The surface this minibinder covered on its target, a STAS domain-containing protein from Streptomyces, was mostly helical, with a stretch of methionine and leucine side chains beside a tyrosine and two arginines.

Target: MDEPVTPSFGTGPHTVRLALTGDLDYDSCAELLERVRRALDDGGEVQELHLDCRELGLVDSMGLSTLLQIHRSACRDGIALHLADVGPALRRLLELTGTYEYLTTPRQYEPPAESGHGRS

Starting binder: PSPKEFLEEVLEENEEEYDEEEEALEEYLKEEGEDEETIEEMKFEIRQGKFESKVIKKLIEELN

Backbone model:
Amino acid sequence: MDEPVTPSFGTGPHTVRLALTGDLDYDSCAELLERVRRALDDGGEVQELHLDCRELGLVDSMGLSTLLQIHRSACRDGIALHLADVGPALRRLLELTGTYEYLTTPRQYEPPAESGHGRS
Amino acid sequence: PSPKEFLEEVLEENEEEYDEEEEALEEYLKEEGEDEETIEEMKFEIRQGKFESKVIKKLIEELN
Repeated sequence: MDEPVTPSFGTGPHTVRLALTGDLDYDSCAELLERVRRALDDGGEVQELHLDCRELGLVDSMGLSTLLQIHRSACRDGIALHLADVGPALRRLLELTGTYEYLTTPRQYEPPAESGHGRS
Repeated sequence: PSPKEFLEEVLEENEEEYDEEEEALEEYLKEEGEDEETIEEMKFEIRQGKFESKVIKKLIEELN
């Protein structure tokens, strides 16, 4: 073994993917939070967290607050959150609460919209 | 823990965090911190916390 299986630390992003399944509500929020924390701890220096919503069921108010908690925690650690394959029910909830772009846009450093160009 | 207590804890932690972020920004400016990228990052994080608190407050109101 002349070279390690991972020959350099800069050859790819550290992306953690987590599939969300079933409903996200009071009974499942704590489990999701623990799964996210474990996945990020096991991933080492994670740069991106992708939550796959393809099989996600219904999301209620506690579920949405849990997604916000995950977003805030990831941002604090410098990890970009991405919600993938958001279904129509979740999209509707996110639109009603005004959180759709906030949770589906992976860019966290994009400045707010401002009038006027030429500011340096 | 009850659903209302859960959301109230999330709200309280969120508000404590952006209060701390505001204090950190003030401290950075007192120490003559002038890096505009750092200032913008701190302000952006504070805005995120305030936005999330507005959302969580509405969710709590729906439980009442």

The 64-residue binder lay there on two helices. The first ran from target Met62 to Arg72 and Arg76, while the second covered target Leu64, Leu68, Thr99 and Tyr102. Nothing was measured in a lab: every structure and every verdict came from a computer prediction. Each round mutated the working design, meaning the best binder so far.

Round 1 put aspartate in place of Glu21, phenylalanine in place of Glu45 and methionine in place of Gln48. Glu21 had formed a salt bridge with target Arg72, Glu45 had no lasting contact, and Gln48 had rested on target Tyr102. Predicted affinity increased, and this became the working design. Asp21 now paired with target Arg76, Phe45 lay against Cys75 and Arg76, and Met48 reached Arg72, Cys75 and Tyr102. Wider nonpolar coverage probably helped, though no single mutation could take the credit.

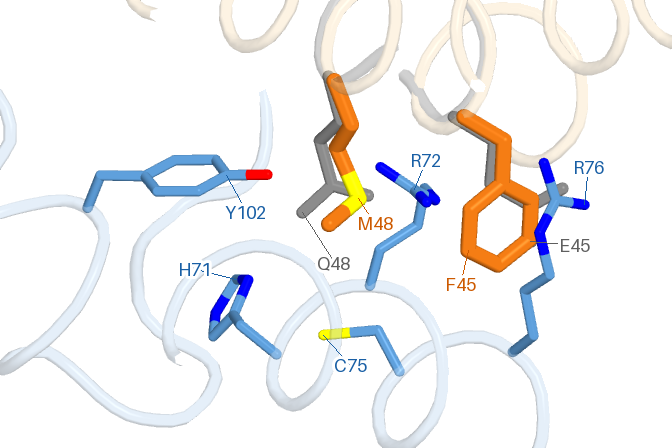
Methionine in place of Gln48 and phenylalanine in place of Glu45 near target Arg72, Cys75, Arg76 and Tyr102, with old side chains gray, new ones orange and target residues blue. Only one of the repeated predictions is pictured each time, with dashes for its possible hydrogen bonds; a bond that most other predictions lack is treated as absent in the text.

Round 2 tried isoleucine in place of Glu40, methionine in place of Phe51 and glutamine in place of Leu59. Glu40 had no regular partner, Phe51 had touched target Thr99 and Tyr102, and Leu59 had touched target Ser61 and Leu64. The set was predicted to diminish binding greatly and was dropped. Ile40 stayed unengaged and Met51 kept both neighbours, while Gln59 hydrogen-bonded to Ser61 but lost Leu64. Giving up that hydrophobic contact, the aromatic ring, or both may have been responsible.

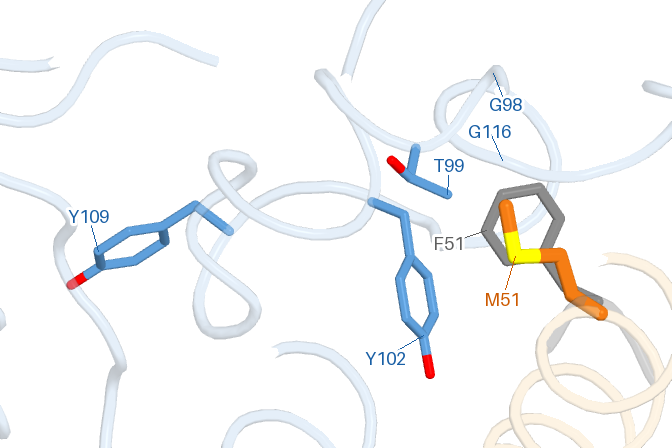
Methionine in place of Phe51, near target Gly98, Thr99 and Tyr102.

Round 3 placed aspartate in place of Glu52, which had contacted target Leu68, Arg72 and Tyr102, with a salt bridge to the arginine and a hydrogen bond to the tyrosine. Predicted affinity decreased sharply, so glutamate stayed. The variant could not be placed reliably on the target, leaving no contacts to explain why a shorter acid fared so poorly in this design.

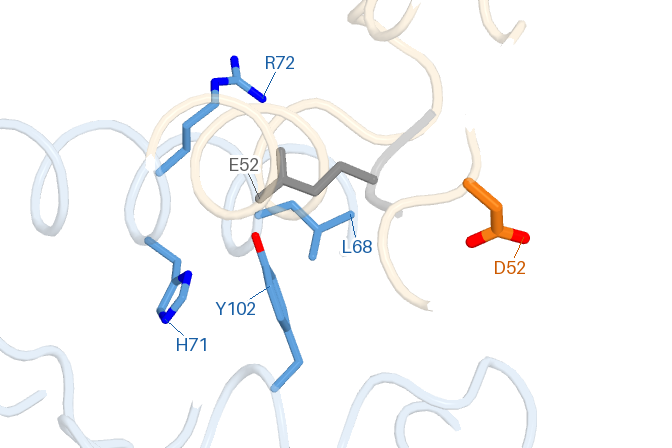
Aspartate in place of Glu52, overlaid on the earlier design's pose, with target Leu68, Arg72 and Tyr102.

In round 4, isoleucine went in place of Phe44, a second-helix residue that had leaned on target Tyr109 and Glu110. Predicted binding was essentially unchanged, and the mutation was not adopted. Ile44 touched only Tyr109, suggesting that the ring and its Glu110 contact contributed little.

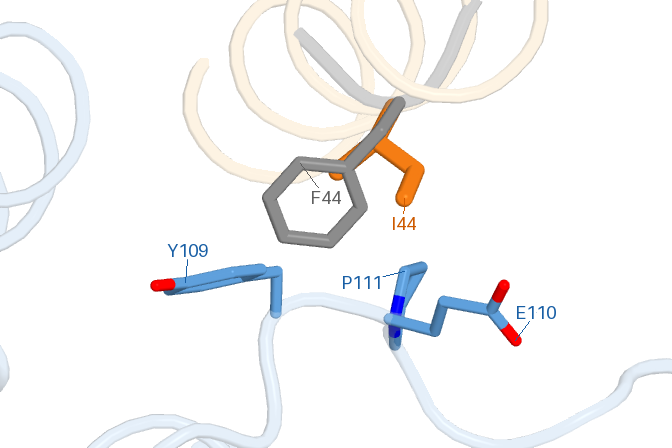
Isoleucine in place of Phe44, beside target Tyr109, Glu110 and Pro111.

Round 5 introduced glutamate in place of Ile56, which had only grazed target Leu68 from the second helix. This was predicted to impair binding severely and was discarded. No trustworthy bound arrangement emerged. A charge may have been unwelcome next to the target's leucines, or the isoleucine may have supported the binder's own fold.

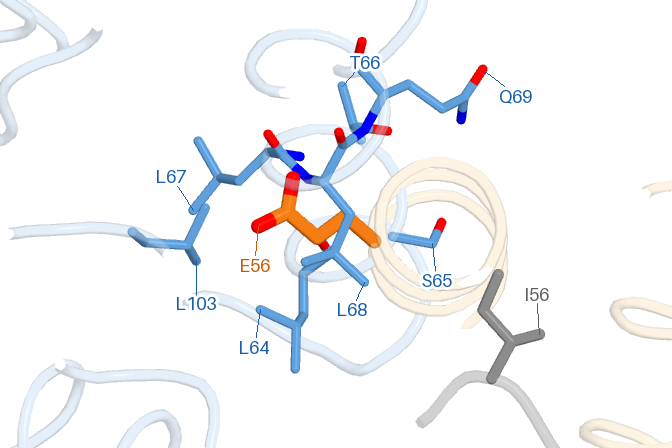
Glutamate in place of Ile56, overlaid on the earlier design's pose, with target Leu64, Ser65, Leu68 and Gln69.

Round 6 combined tyrosine in place of Leu7 with leucine in place of Phe51. Leu7 had sat against target Ser61 and Met62, and Phe51 against target Thr99 and Tyr102. A large decrease in predicted affinity ruled the pair out. The modelled complex was too uncertain to interpret, and either extra bulk on the first helix or a missing ring on the second could have been the cause.

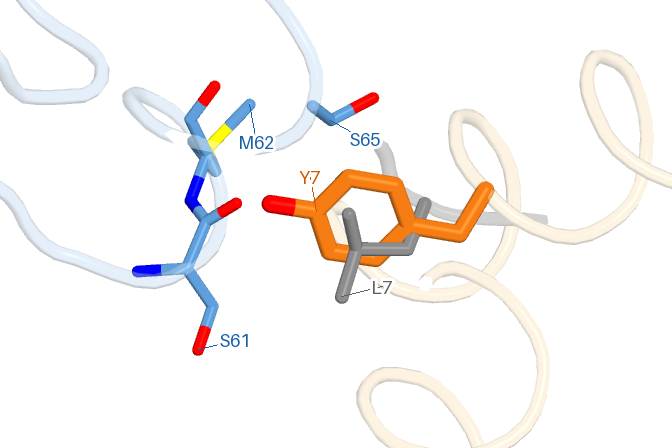
Tyrosine in place of Leu7, near target Ser61, Met62 and Ser65.

Round 7 used valine in place of Pro3 and tryptophan in place of Glu17, both on the first helix. Pro3 had touched target Met62, and Glu17 had lain against target Arg72 in a salt bridge. Together they were predicted to diminish binding, and neither was kept. Val3 still met Met62, and Trp17 rested on Arg72 without pairing with its charge. The cost might have come from losing that polar interaction or proline's rigidity at the helix start.

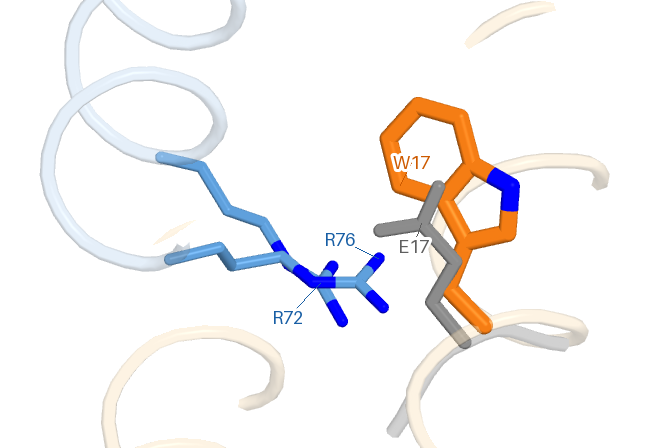
Tryptophan in place of Glu17, with target Arg72 and Arg76.

Round 8 tested phenylalanine in place of Leu7, the neighbour of target Ser61 and Met62. Predicted affinity decreased steeply, and leucine remained. Phe7 kept both contacts and even added target Ser65, so the contacts alone did not explain the result. Taken with the tyrosine variant, it suggested a site poorly shaped for an aromatic ring.

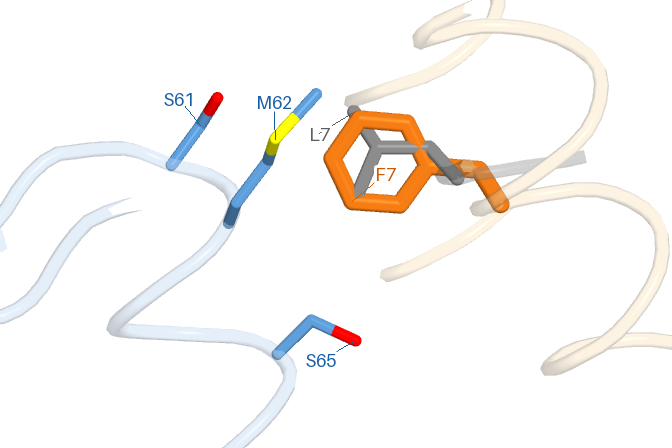
Phenylalanine in place of Leu7, near target Ser61, Met62 and Ser65.

Round 9 put phenylalanine in place of Met48, which had nestled among target Arg72, Cys75 and Tyr102. The mutation was predicted to impair binding heavily and was rejected. It gave no dependable placement on the target. Plausibly, a flexible, unbranched chain could fit between those residues where a rigid ring could not.

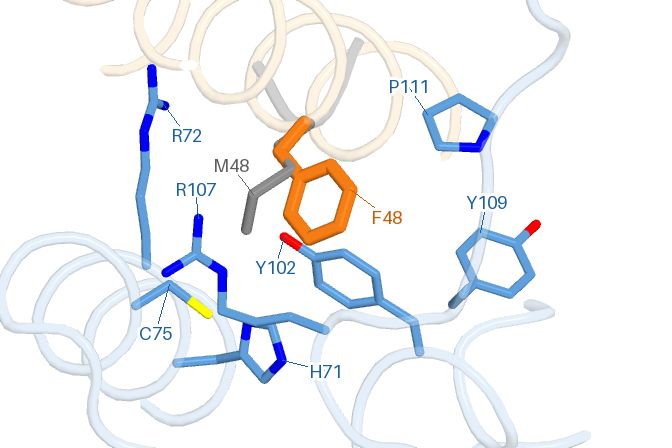
Phenylalanine in place of Met48, with target His71, Arg72, Cys75 and Tyr102.

In round 10, tyrosine stood in place of Pro3, whose contact had been target Met62. Predicted affinity decreased, so proline was retained. Tyr3 touched Met62 and hydrogen-bonded to target Asp60, but binder Leu7 lost its hold on Met62. The new bond apparently did not make up for the disturbed packing nearby.

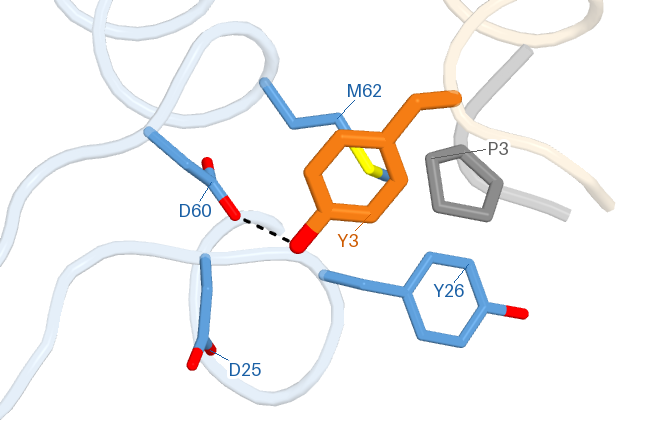
Tyrosine in place of Pro3, near target Tyr26, Asp60 and Met62.

Round 11 brought arginine in place of Pro1, serine in place of Glu17 and asparagine in place of Glu40. Pro1, at the binder's tip, had rested on target Tyr26, Glu17 had paired with target Arg72, and Glu40 had no stable contact. Predicted affinity held about level, and the working design was left alone. Arg1 only brushed Tyr26, Asn40 found no partner, and Ser17 hydrogen-bonded to target Arg72 and Arg76, perhaps compensating for the salt bridge.

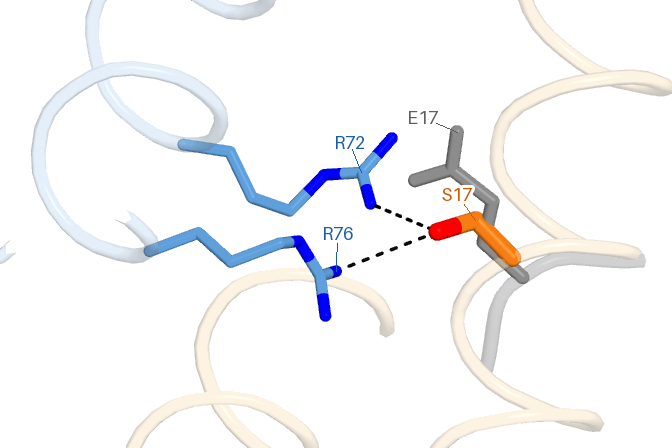
Serine in place of Glu17, with target Arg72 and Arg76.

Round 12 tried leucine in place of Asp21, the salt-bridge partner of target Arg76. It was predicted to diminish binding and was set aside. Leu21 made no lasting contact with the target, which suggested that the charge pair had been useful.

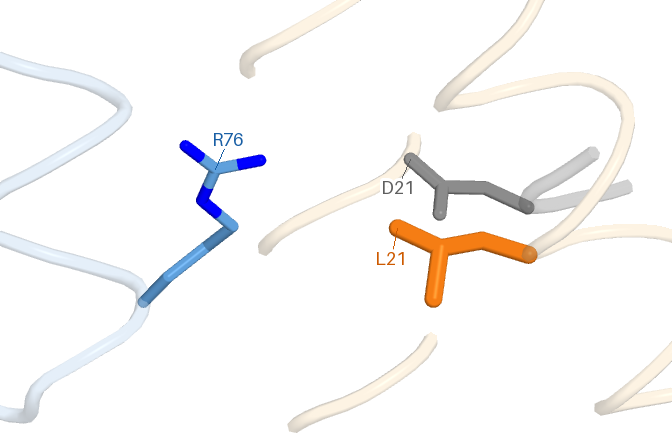
Leucine in place of Asp21, with target Arg76.

Round 13 put threonine in place of Asn14 and arginine in place of Asp19 on the first helix. Asn14 had hydrogen-bonded to target Arg72, while Asp19 had not engaged the target. The pair was predicted to boost binding, and both entered the working design. Thr14 kept the hydrogen bond and also pressed against Arg72, Arg19 stayed unengaged, and binder Phe6 regained a contact with target Cys29 seen in the starting design. Threonine's added packing was a plausible cause, but an indirect effect of the charge reversal could not be excluded.

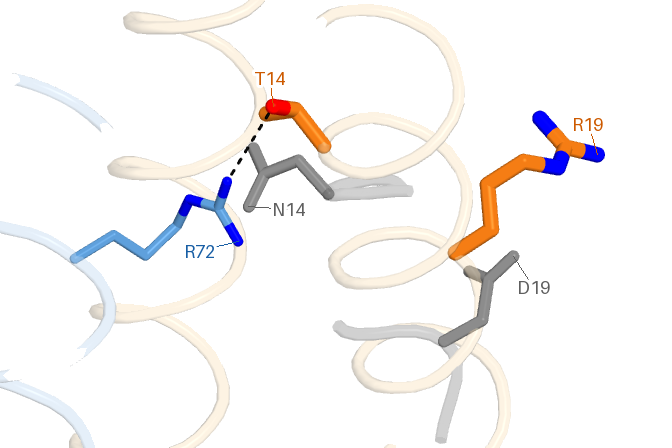
Threonine in place of Asn14 and arginine in place of Asp19, with target Arg72.

Round 14 introduced glutamate in place of Phe6, which had spanned target Tyr26, Cys29 and Met62. Predicted affinity decreased, and phenylalanine stayed. Glu6 held on to Met62 alone, although binder Pro3 picked up Tyr26. An acid was probably a poor substitute for a ring on this largely nonpolar patch.

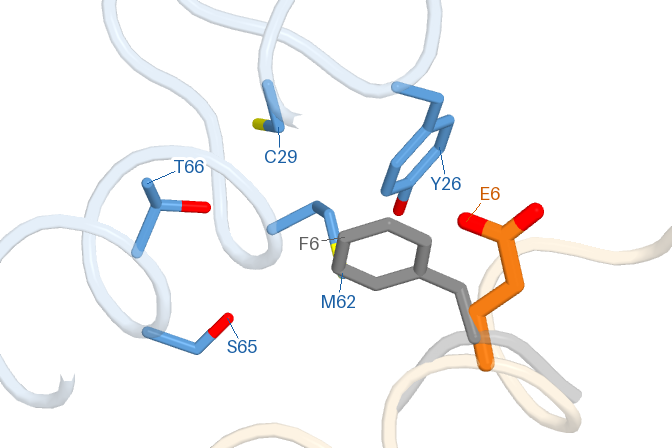
Glutamate in place of Phe6, near target Tyr26, Cys29 and Met62.

Round 15 again put aspartate in place of Glu52, which still touched target Leu68, Arg72 and Tyr102, with the same salt bridge and hydrogen bond. This time the mutation was predicted to improve binding, and it was carried forward. Asp52 kept both polar links and lay against Leu68 and Tyr102, though no longer along Arg72. Only binder Thr14 and Arg19 distinguished this variant from that of round 3. Since Thr14 also contacted Arg72, it may have positioned the arginine to suit a shorter acid.

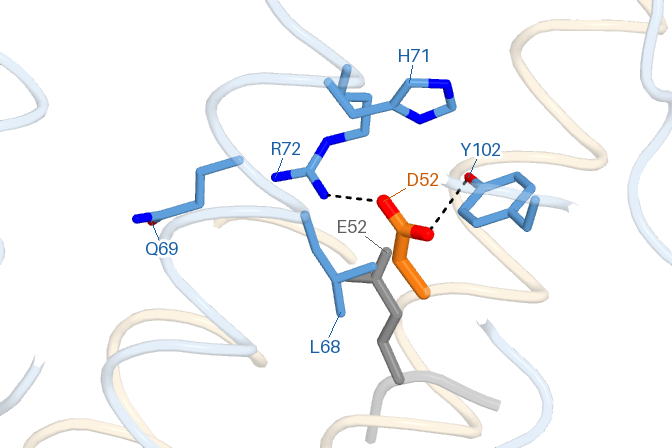
Aspartate in place of Glu52, with target Leu68, Arg72 and Tyr102.

Round 16 paired alanine in place of Glu17 with glutamine in place of Phe51. Glu17 had bridged to target Arg72, and Phe51 had covered target Thr99, Tyr102 and Pro112. Predicted affinity decreased greatly, and both were discarded. The binder shifted, with Ala17 out of contact and Gln51 touching only Tyr102. Binder Thr14 also lost its hydrogen bond to Arg72, and Asp52 its contact with target Leu68. Removing two supports seemingly unsettled others, though their shares could not be separated.

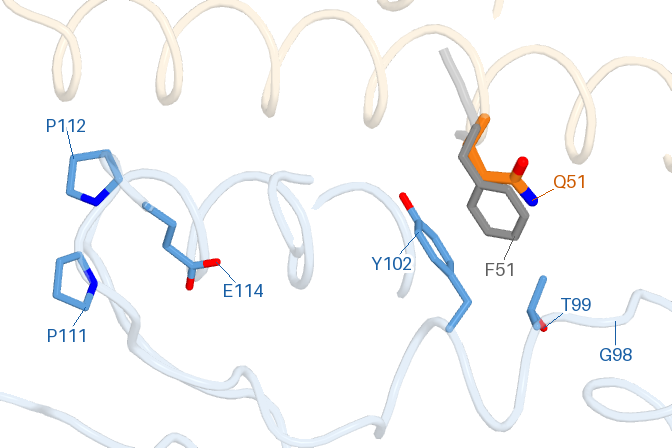
Glutamine in place of Phe51, near target Thr99, Tyr102 and Pro112.

The best design overall came from round 15. It carried Thr14, Arg19, Asp21, Phe45, Met48 and Asp52, had a confidently modelled interface, and was predicted to bind far better than the start.

Final binder: PSPKEFLEEVLEETEEEYREDEEALEEYLKEEGEDEETIEEMKFFIRMGKFDSKVIKKLIEELN

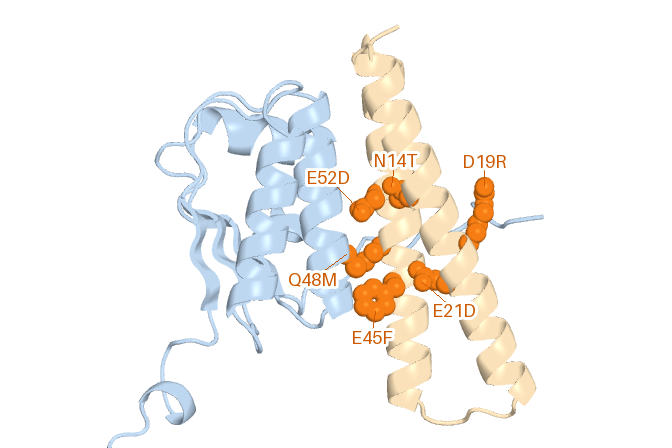
The whole final complex, with the target pale blue, the binder pale orange and side chains that differ from the start as orange spheres.

For this target, the predictions favored closely fitted nonpolar side chains on both helices. On the first, binder Pro3, an aromatic Phe6 and an aliphatic Leu7 surrounded target Met62. On the second, Phe45 and a flexible Met48 covered target Cys75, Phe51 lay on target Thr99 and Tyr102, and Val55 and Leu59 met target Leu68 and Leu64. Every variant lacking Phe51 fared much worse, although it was never mutated alone.

Around target Arg72 and Arg76, the predictions favored polar partners: a hydrogen-bonding threonine at binder position 14, an acid or possibly serine at 17, and acids at 21 and 52, with the preferred length at 52 depending on the rest of the binder. They argued against aromatic rings at binder positions 3, 7 and 48, acids at 6 and 56, and a hydrophobic residue at 21.